# Reshaping a minibinder for an Echinacea Pop8-like protein

Our target was the Ribonucleases P/MRP subunit Pop8-like domain-containing protein from Echinacea.

Target sequence: MDSSADIYLDVMLEFESSAPHVEETMFEGIVTLALKQLHGDVGAAMAVDLVMYNSGNLQGVLRVQESDLVKLWSALTLYGYYESQRCAFTVRKEPSDFIPPKEFRKLEEAELGGCG

Starting binder sequence: SEEEKKEKKKEYFKAIGEIRELFKKDNPELFKKIKESPSEDNEELLKEFLEVLNKYGLHKIYEKNKERLRKIFQ

The two are predicted to dock like this:
């Protein structure tokens, strides 16, 4: 019996004032802080994978097990401050279990089929 | 204009902050369920969460994000 499927949550982070530059690892950290704030150490230990990130608009796609979706979504919804600056996560569309892998792979691997 | 965007942004953050506090205050049983839930009944918990989220206007999907989504998935 499958325990859970992966779900993709497409979110954007906004700051009330001009946001500092938010690099990918910083964005991941903010998500973890949101989870820790609402759910404590259990939330901070949740397996959340940032599969796409655009630093130009602070948009990320998060992959979690379906069983963790509500914990993630609730934490993001209630997260209101980062380092004393008001912020908000916005869920951009309905969660989905279908996202093209090519679009969400980080450039962590060598290019397949490139010059080589 | 930039001034109009800045003013709407202030109103948005003020409103969402107030709504968040009401959401937490008025729904302690839901958040207890979320924190303590076993993984087996997540679909029903998700439905309950989304219903409450929608009641407080916190379930937003911005239509403008459609253009950015097309860029991502092209």
């Amino acid at each position: 019996m499958d325990s859970s499927a992966d779900i993709y949550l497409d979110v954007m982070l906004e700051f009330e004032s001009s946001a500092p530059h938010v690099e990918e690892t910083m964005f991941e950290g903010i998500v973890t802080l949101a989870l820790k704030q609402l759910h404590g150490d259990v939330g901070a230990a949740m397996a959340v994978d940032l599969v796409m990130y655009n630093s130009g608009n602070l948009q990320g796609v998060l992959r979690v097990q379906e069983s963790d979706l509500v914990k993630l979504w609730s934490a993001l919804t209630l997260y209101g401050y980062y380092e004393s600056q008001r912020c908000a996560f916005t869920v951009r569309k309905e969660p989905s279990d279908f996202i093209p892998p090519k679009e969400f792979r980080k450039l962590e691997e060598a290019e397949l089929g490139g010059c080589g | 204009s930039e001034e109009e965007k800045k003013e709407k942004k202030k109103e948005y953050f003020k409103a969402i902050g107030e709504i968040r506090e009401l959401f937490k205050k008025d729904n302690p049983e839901l958040f207890k369920k979320i924190k303590e839930s076993p993984s087996e009944d997540n679909e029903e918990l998700l439905k309950e969460f989304l219903e409450v989220l929608n009641k407080y206007g916190l379930h937003k999907i911005y239509e403008k994000n459609k253009e950015r989504l097309r860029k991502i998935f092209q």

All structures and outcomes here were computed, not measured, so real binding may differ.

## The binder's first two helices

We began with F13Y/F23N/F49M, a variant predicted to bind far less strongly than the starting design. Originally, the binder's F13 lay against target residues E14 to E16 and R86 to A88, F23 against target L78, and F49 against target V70, W73 and S74. The variant could not be placed reliably. Disturbing this aromatic packing was a plausible cause, but no single swap could be blamed.

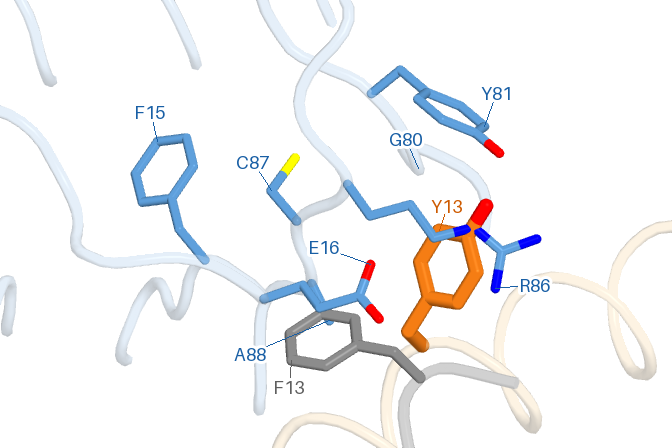
F13Y laid onto the earlier pose near target F15, E16, R86 and A88, with the old side chain gray, the new one orange and target residues blue. These views use one predicted model apiece and draw its polar contacts as dashes; the text follows the consensus of the predictions, so the two can differ.

Next came P28A/E43K, which made the starting design bind better in the prediction. Position 28 had no lasting target contact either way. On helix 2, K43 just reached target E66, so replacing a negative charge with a positive one may have helped, although the whole binder also moved. Both swaps were carried forward.

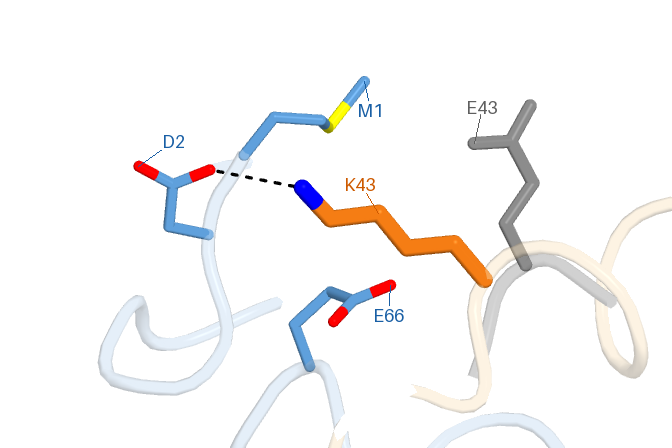
E43K beside target M1, D2 and E66.

Grafting K10R/F31L/K33R onto that design improved its modelled grip. R10 grazed target E16 and R86, L31 kept target L78 but gave up S74, and R33 made no steady contact. Elsewhere, the binder's R20 recovered a hydrogen bond to the backbone of target C87, lost in the previous step. The swapped residues' own contacts did not explain the gain, but this became the best design so far.

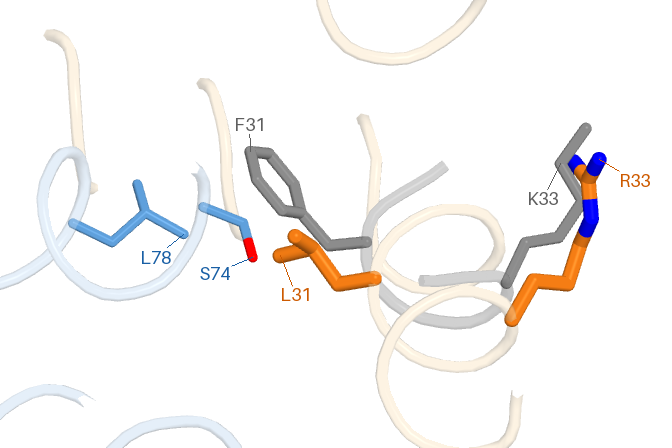
F31L and K33R with target S74 and L78.

Following N42P/L50K, the binder was expected to bind more weakly. N42 had hydrogen-bonded to the backbone of target S67, whereas proline could only rest against that residue. K50 stayed on target W73 and added a salt bridge to E94, while binder S39 lost its bond to target D68. In this setting the losses apparently outweighed the new bridge, and the pair was set aside.

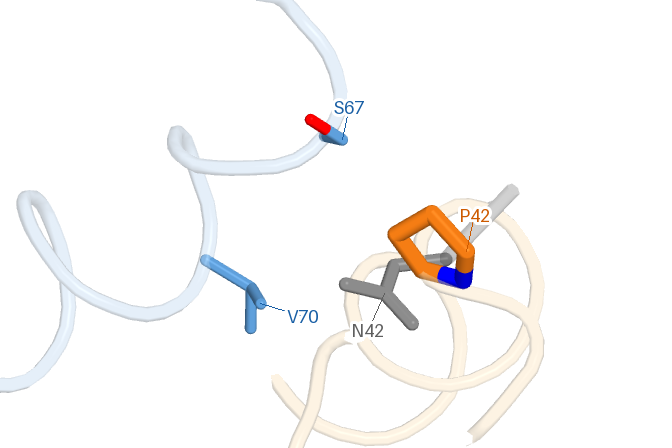
N42P beside target S67 and V70.

## Helix 1 and the target's loops

The R20A/N42E/Y62M variant was predicted to bind far less strongly than the best design so far. Consider what R20 had been doing: its long side chain donated hydrogen bonds to the target backbone at T77, Y79 and C87, which alanine cannot do. Binder N42 had bonded to target S67, while Y62 had no stable partner. Losing the arginine was a likely contributor, but there was no dependable new pose to inspect.

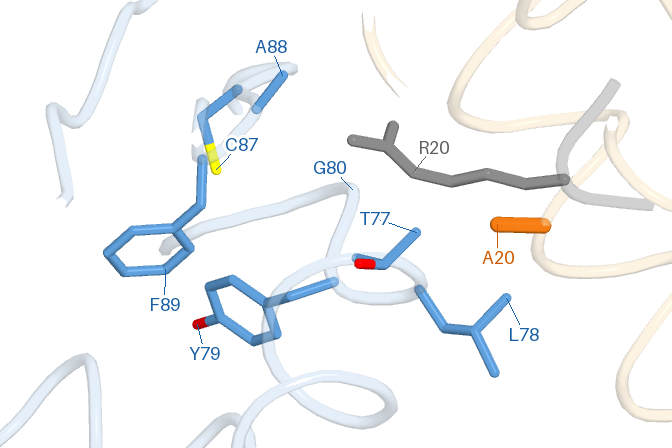
R20A with target T77, L78, Y79 and C87.

R10A/F13L/K14R/R20L made predicted binding much worse. L13 covered only target F15 and E16, a fraction of the patch under the phenylalanine, and L20 touched target L78 without the arginine's hydrogen bonds. Binder K9 also let go of the backbone of target F15. A10 packed against target E16 and R14 formed a salt bridge with it, but these seemed poor compensation.

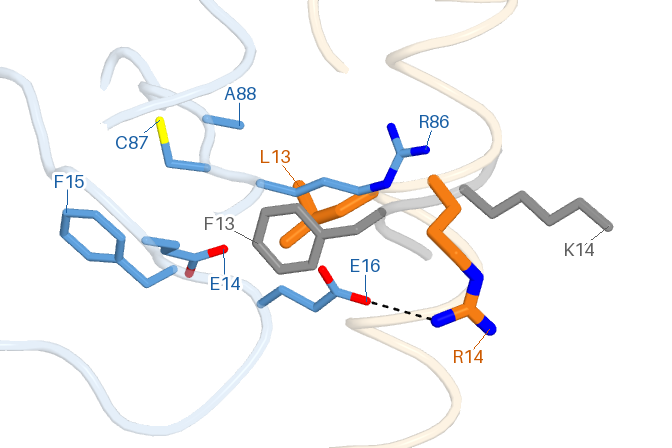
F13L and K14R near target F15, E16 and R86.

## Helix 3 and the loop after helix 1

Adding Y62Q/I72L to the best design so far left its computed grip about unchanged. On helix 3, Q62 brushed target E94, L72 settled against target I7, P95 and D97, and binder H59 gained a hydrogen bond to target E94. A wider footprint did not amount to a better design, and neither swap was kept.

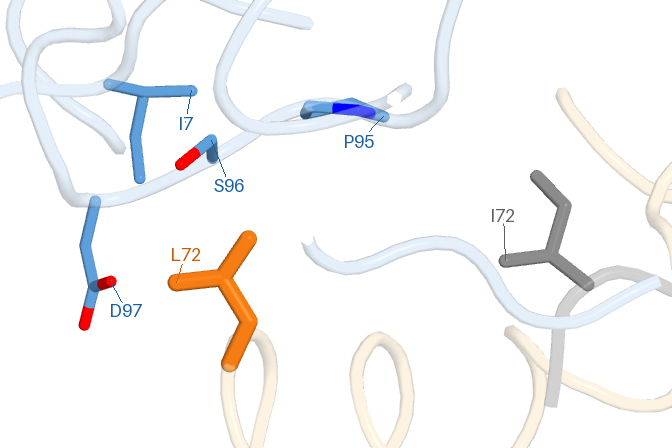
I72L near target I7, P95 and D97, with the old binder laid onto the new pose.

After K9T/R20F/S37A, modelled binding was far weaker. In the loop, A37 kept its hydrogen bond to target K71, since that came from the binder's backbone. The shorter T9, however, lost the bond to target F15, and F20 lay against target T77 and L78 without hydrogen bonding. Nonpolar bulk appeared to be no substitute for those long polar side chains.

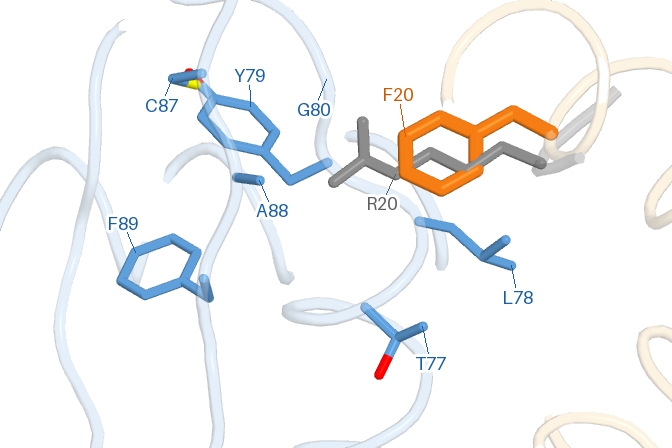
R20F with target T77, L78, Y79 and C87.

The E40A/K60T variant was expected to bind about as strongly as the best design so far. Position 40 skimmed target S67 before and after. T60 gained a hydrogen bond to target W73, and the backbones of binder T60 and I61 paired with that of target V91. These attractive contacts did not explain the flat result, and the swaps were dropped.

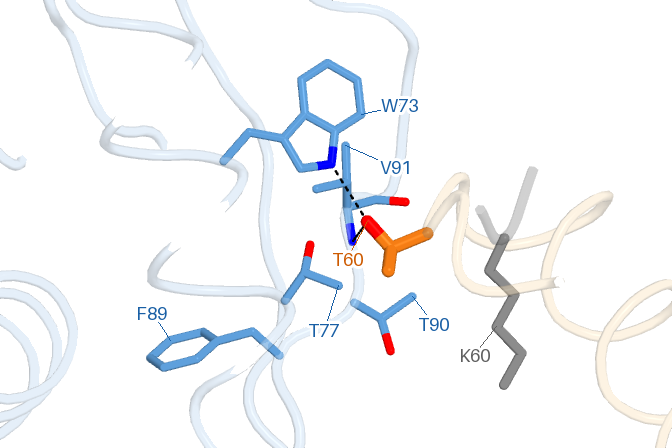
K60T beside target W73, T90 and V91.

K35S/Y62M made no real difference to predicted binding. At the end of helix 1, S35 kept the lysine's contact with target H39 and added a hydrogen bond, and binder I34 now touched H39 too. Position 62 still had no steady partner. Perhaps the new bond merely replaced one to water. The best design so far stayed as it was.

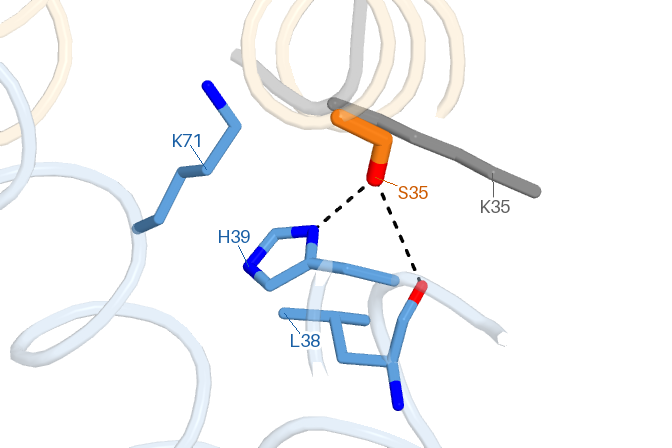
K35S near target L38, H39 and K71.

## Around the target's W73 and L78

Grafting on R20V/K35S/H59K left the modelled grip roughly where it had been. V20 touched target L78 but lost the arginine's bonds to the target backbone. Meanwhile the binder shifted, S35 bonded to target H39, and K59 traded packing against target W73 for a salt bridge to E94. These changes may have offset the loss, so R20 was not indispensable in every setting. The variant was not adopted.

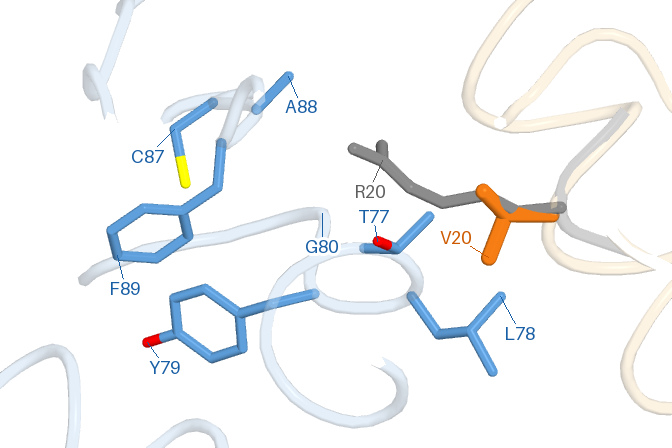
R20V with target T77, L78, Y79 and C87.

Following F13Y/R20A, the binder was predicted to bind more weakly. Y13 gained a hydrogen bond to target E14 but came away from F15, R86 and C87, and A20 retained only target L78. Both swaps thus withdrew contacts from the region around target C87, and either or both could have caused the decline.

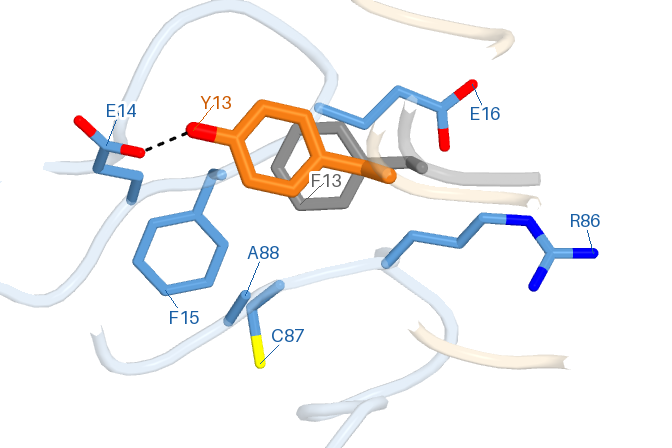
F13Y among target E14, F15, E16, R86 and A88.

The F23M/K24D/L46A/Y62D variant was computed to bind far less strongly than the best design so far. M23 still reached target L78, along with T77, but D24 hardly met L78, and A46 kept target V70 while losing L69. D62 found no regular partner. Thinner hydrophobic packing probably hurt, and the added negative charge may have suited this glutamate-rimmed site poorly.

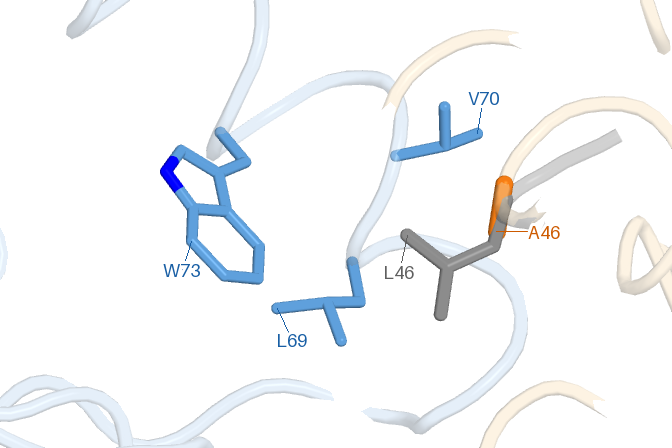
L46A beside target L69, V70 and W73.

## Both ends of the interface

K35S/N42P/L50K/Y62Q made the binder bind better in the prediction. S35 hydrogen-bonded to target H39, P42 rested on target S67, K50 lay along target W73 and bridged to E94, and Q62 made no consistent contact. The binder also resettled: the backbones of its F13 and I34 gained bonds to target R86 and K71, respectively, while its S37 and S39 lost bonds to target K71 and D68.

Recall that N42P/L50K alone had been unfavorable, and that K35S and Y62Q had appeared only in neutral variants. The benefit therefore seemed to depend on the combination, perhaps through the altered pose. All four swaps were carried forward.

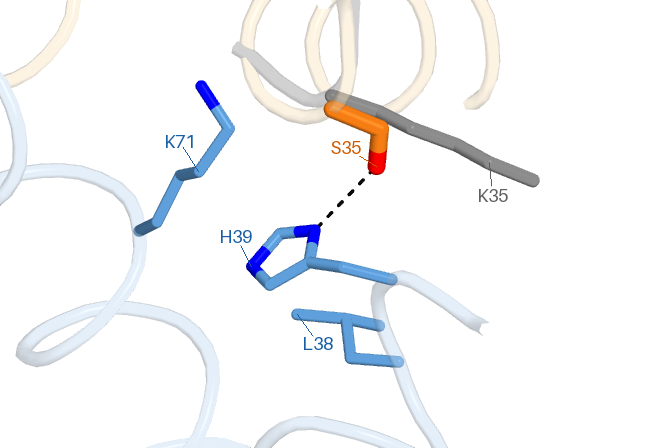
K35S with target L38, H39 and K71.

Putting I19A/R20V/N65Y onto this new design greatly loosened its predicted grip. V20 lost the bonds to target T77, Y79 and C87, while Y65 preserved the asparagine's hydrogen bond to target E14. Position 19 did not engage the target, though shrinking it might have affected the binder's own packing. Unlike the earlier R20V variant, this one lacked H59K, one of several possible reasons for the different outcome.

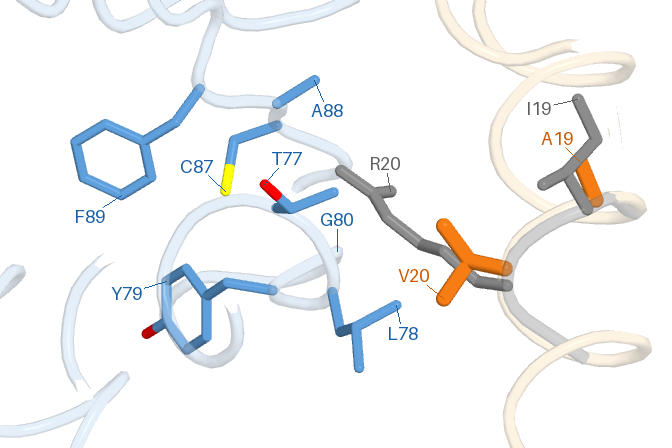
R20V and I19A with target T77, L78, Y79 and C87.

Following K9I/F49A/L58I/Q62P, the binder was expected to bind far more weakly. F49 had spanned target W73, S74, T77 and L78, whereas A49 reached only V70. I9 lost the bond to target F15, I58 exchanged a glancing contact with target T77 for one with T90, and the pose moved. P62 had no steady target contact but may have strained helix 3. Any of these could have contributed.

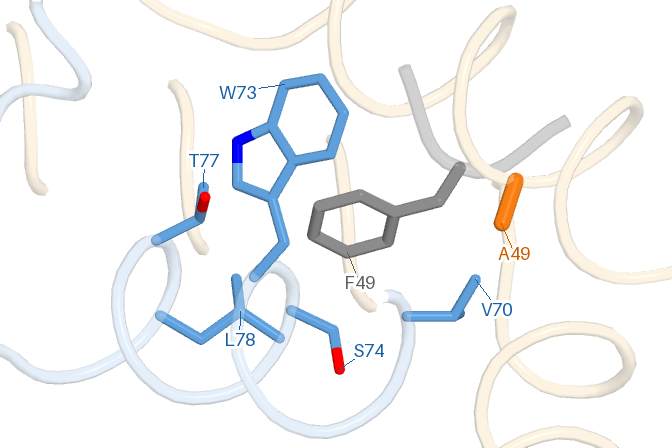
F49A with target V70, W73, S74, T77 and L78.

## The interface as a whole

The best design overall combined P28A/E43K, K10R/F31L/K33R and K35S/N42P/L50K/Y62Q. It was predicted to bind far better than the start, with a confidently modelled interface.

Final binder sequence: SEEEKKEKKREYFKAIGEIRELFKKDNAELLKRISESPSEDPKELLKEFKEVLNKYGLHKIQEKNKERLRKIFQ

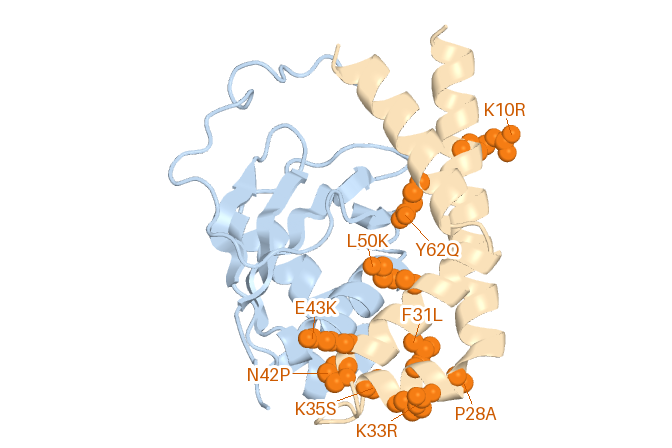
The final complex, with the target pale blue, the binder pale orange and side chains that differ from the start as orange spheres.

So what did this target want? The predictions favored a hydrophobic face against the target helix from L69 to L78, supplied by the binder's F23, L31, I34, L46 and F49. Beside it, they favored phenylalanine at binder position 13, spanning the target segments around F15 and C87, and long hydrogen-bond donors, K9 and R20, reaching to the target backbone.

Around the rim, the favored design paired binder K43, K50 and R68 with target E66, E94 and E14, and placed the small, polar S35 at target H39. None of these was tested alone, and S35 and K50 were part of a gain only alongside P42 and Q62.

The predictions went against variants that shrank F13, L46 or F49, put tyrosine at position 13, or replaced K9, and against most that replaced R20, although those swaps always came with others. Extra contacts on helix 3 brought no clear benefit. In short, the predictions favored keeping the hydrophobic face and the bonds to the target backbone, then tuning the rim in combinations.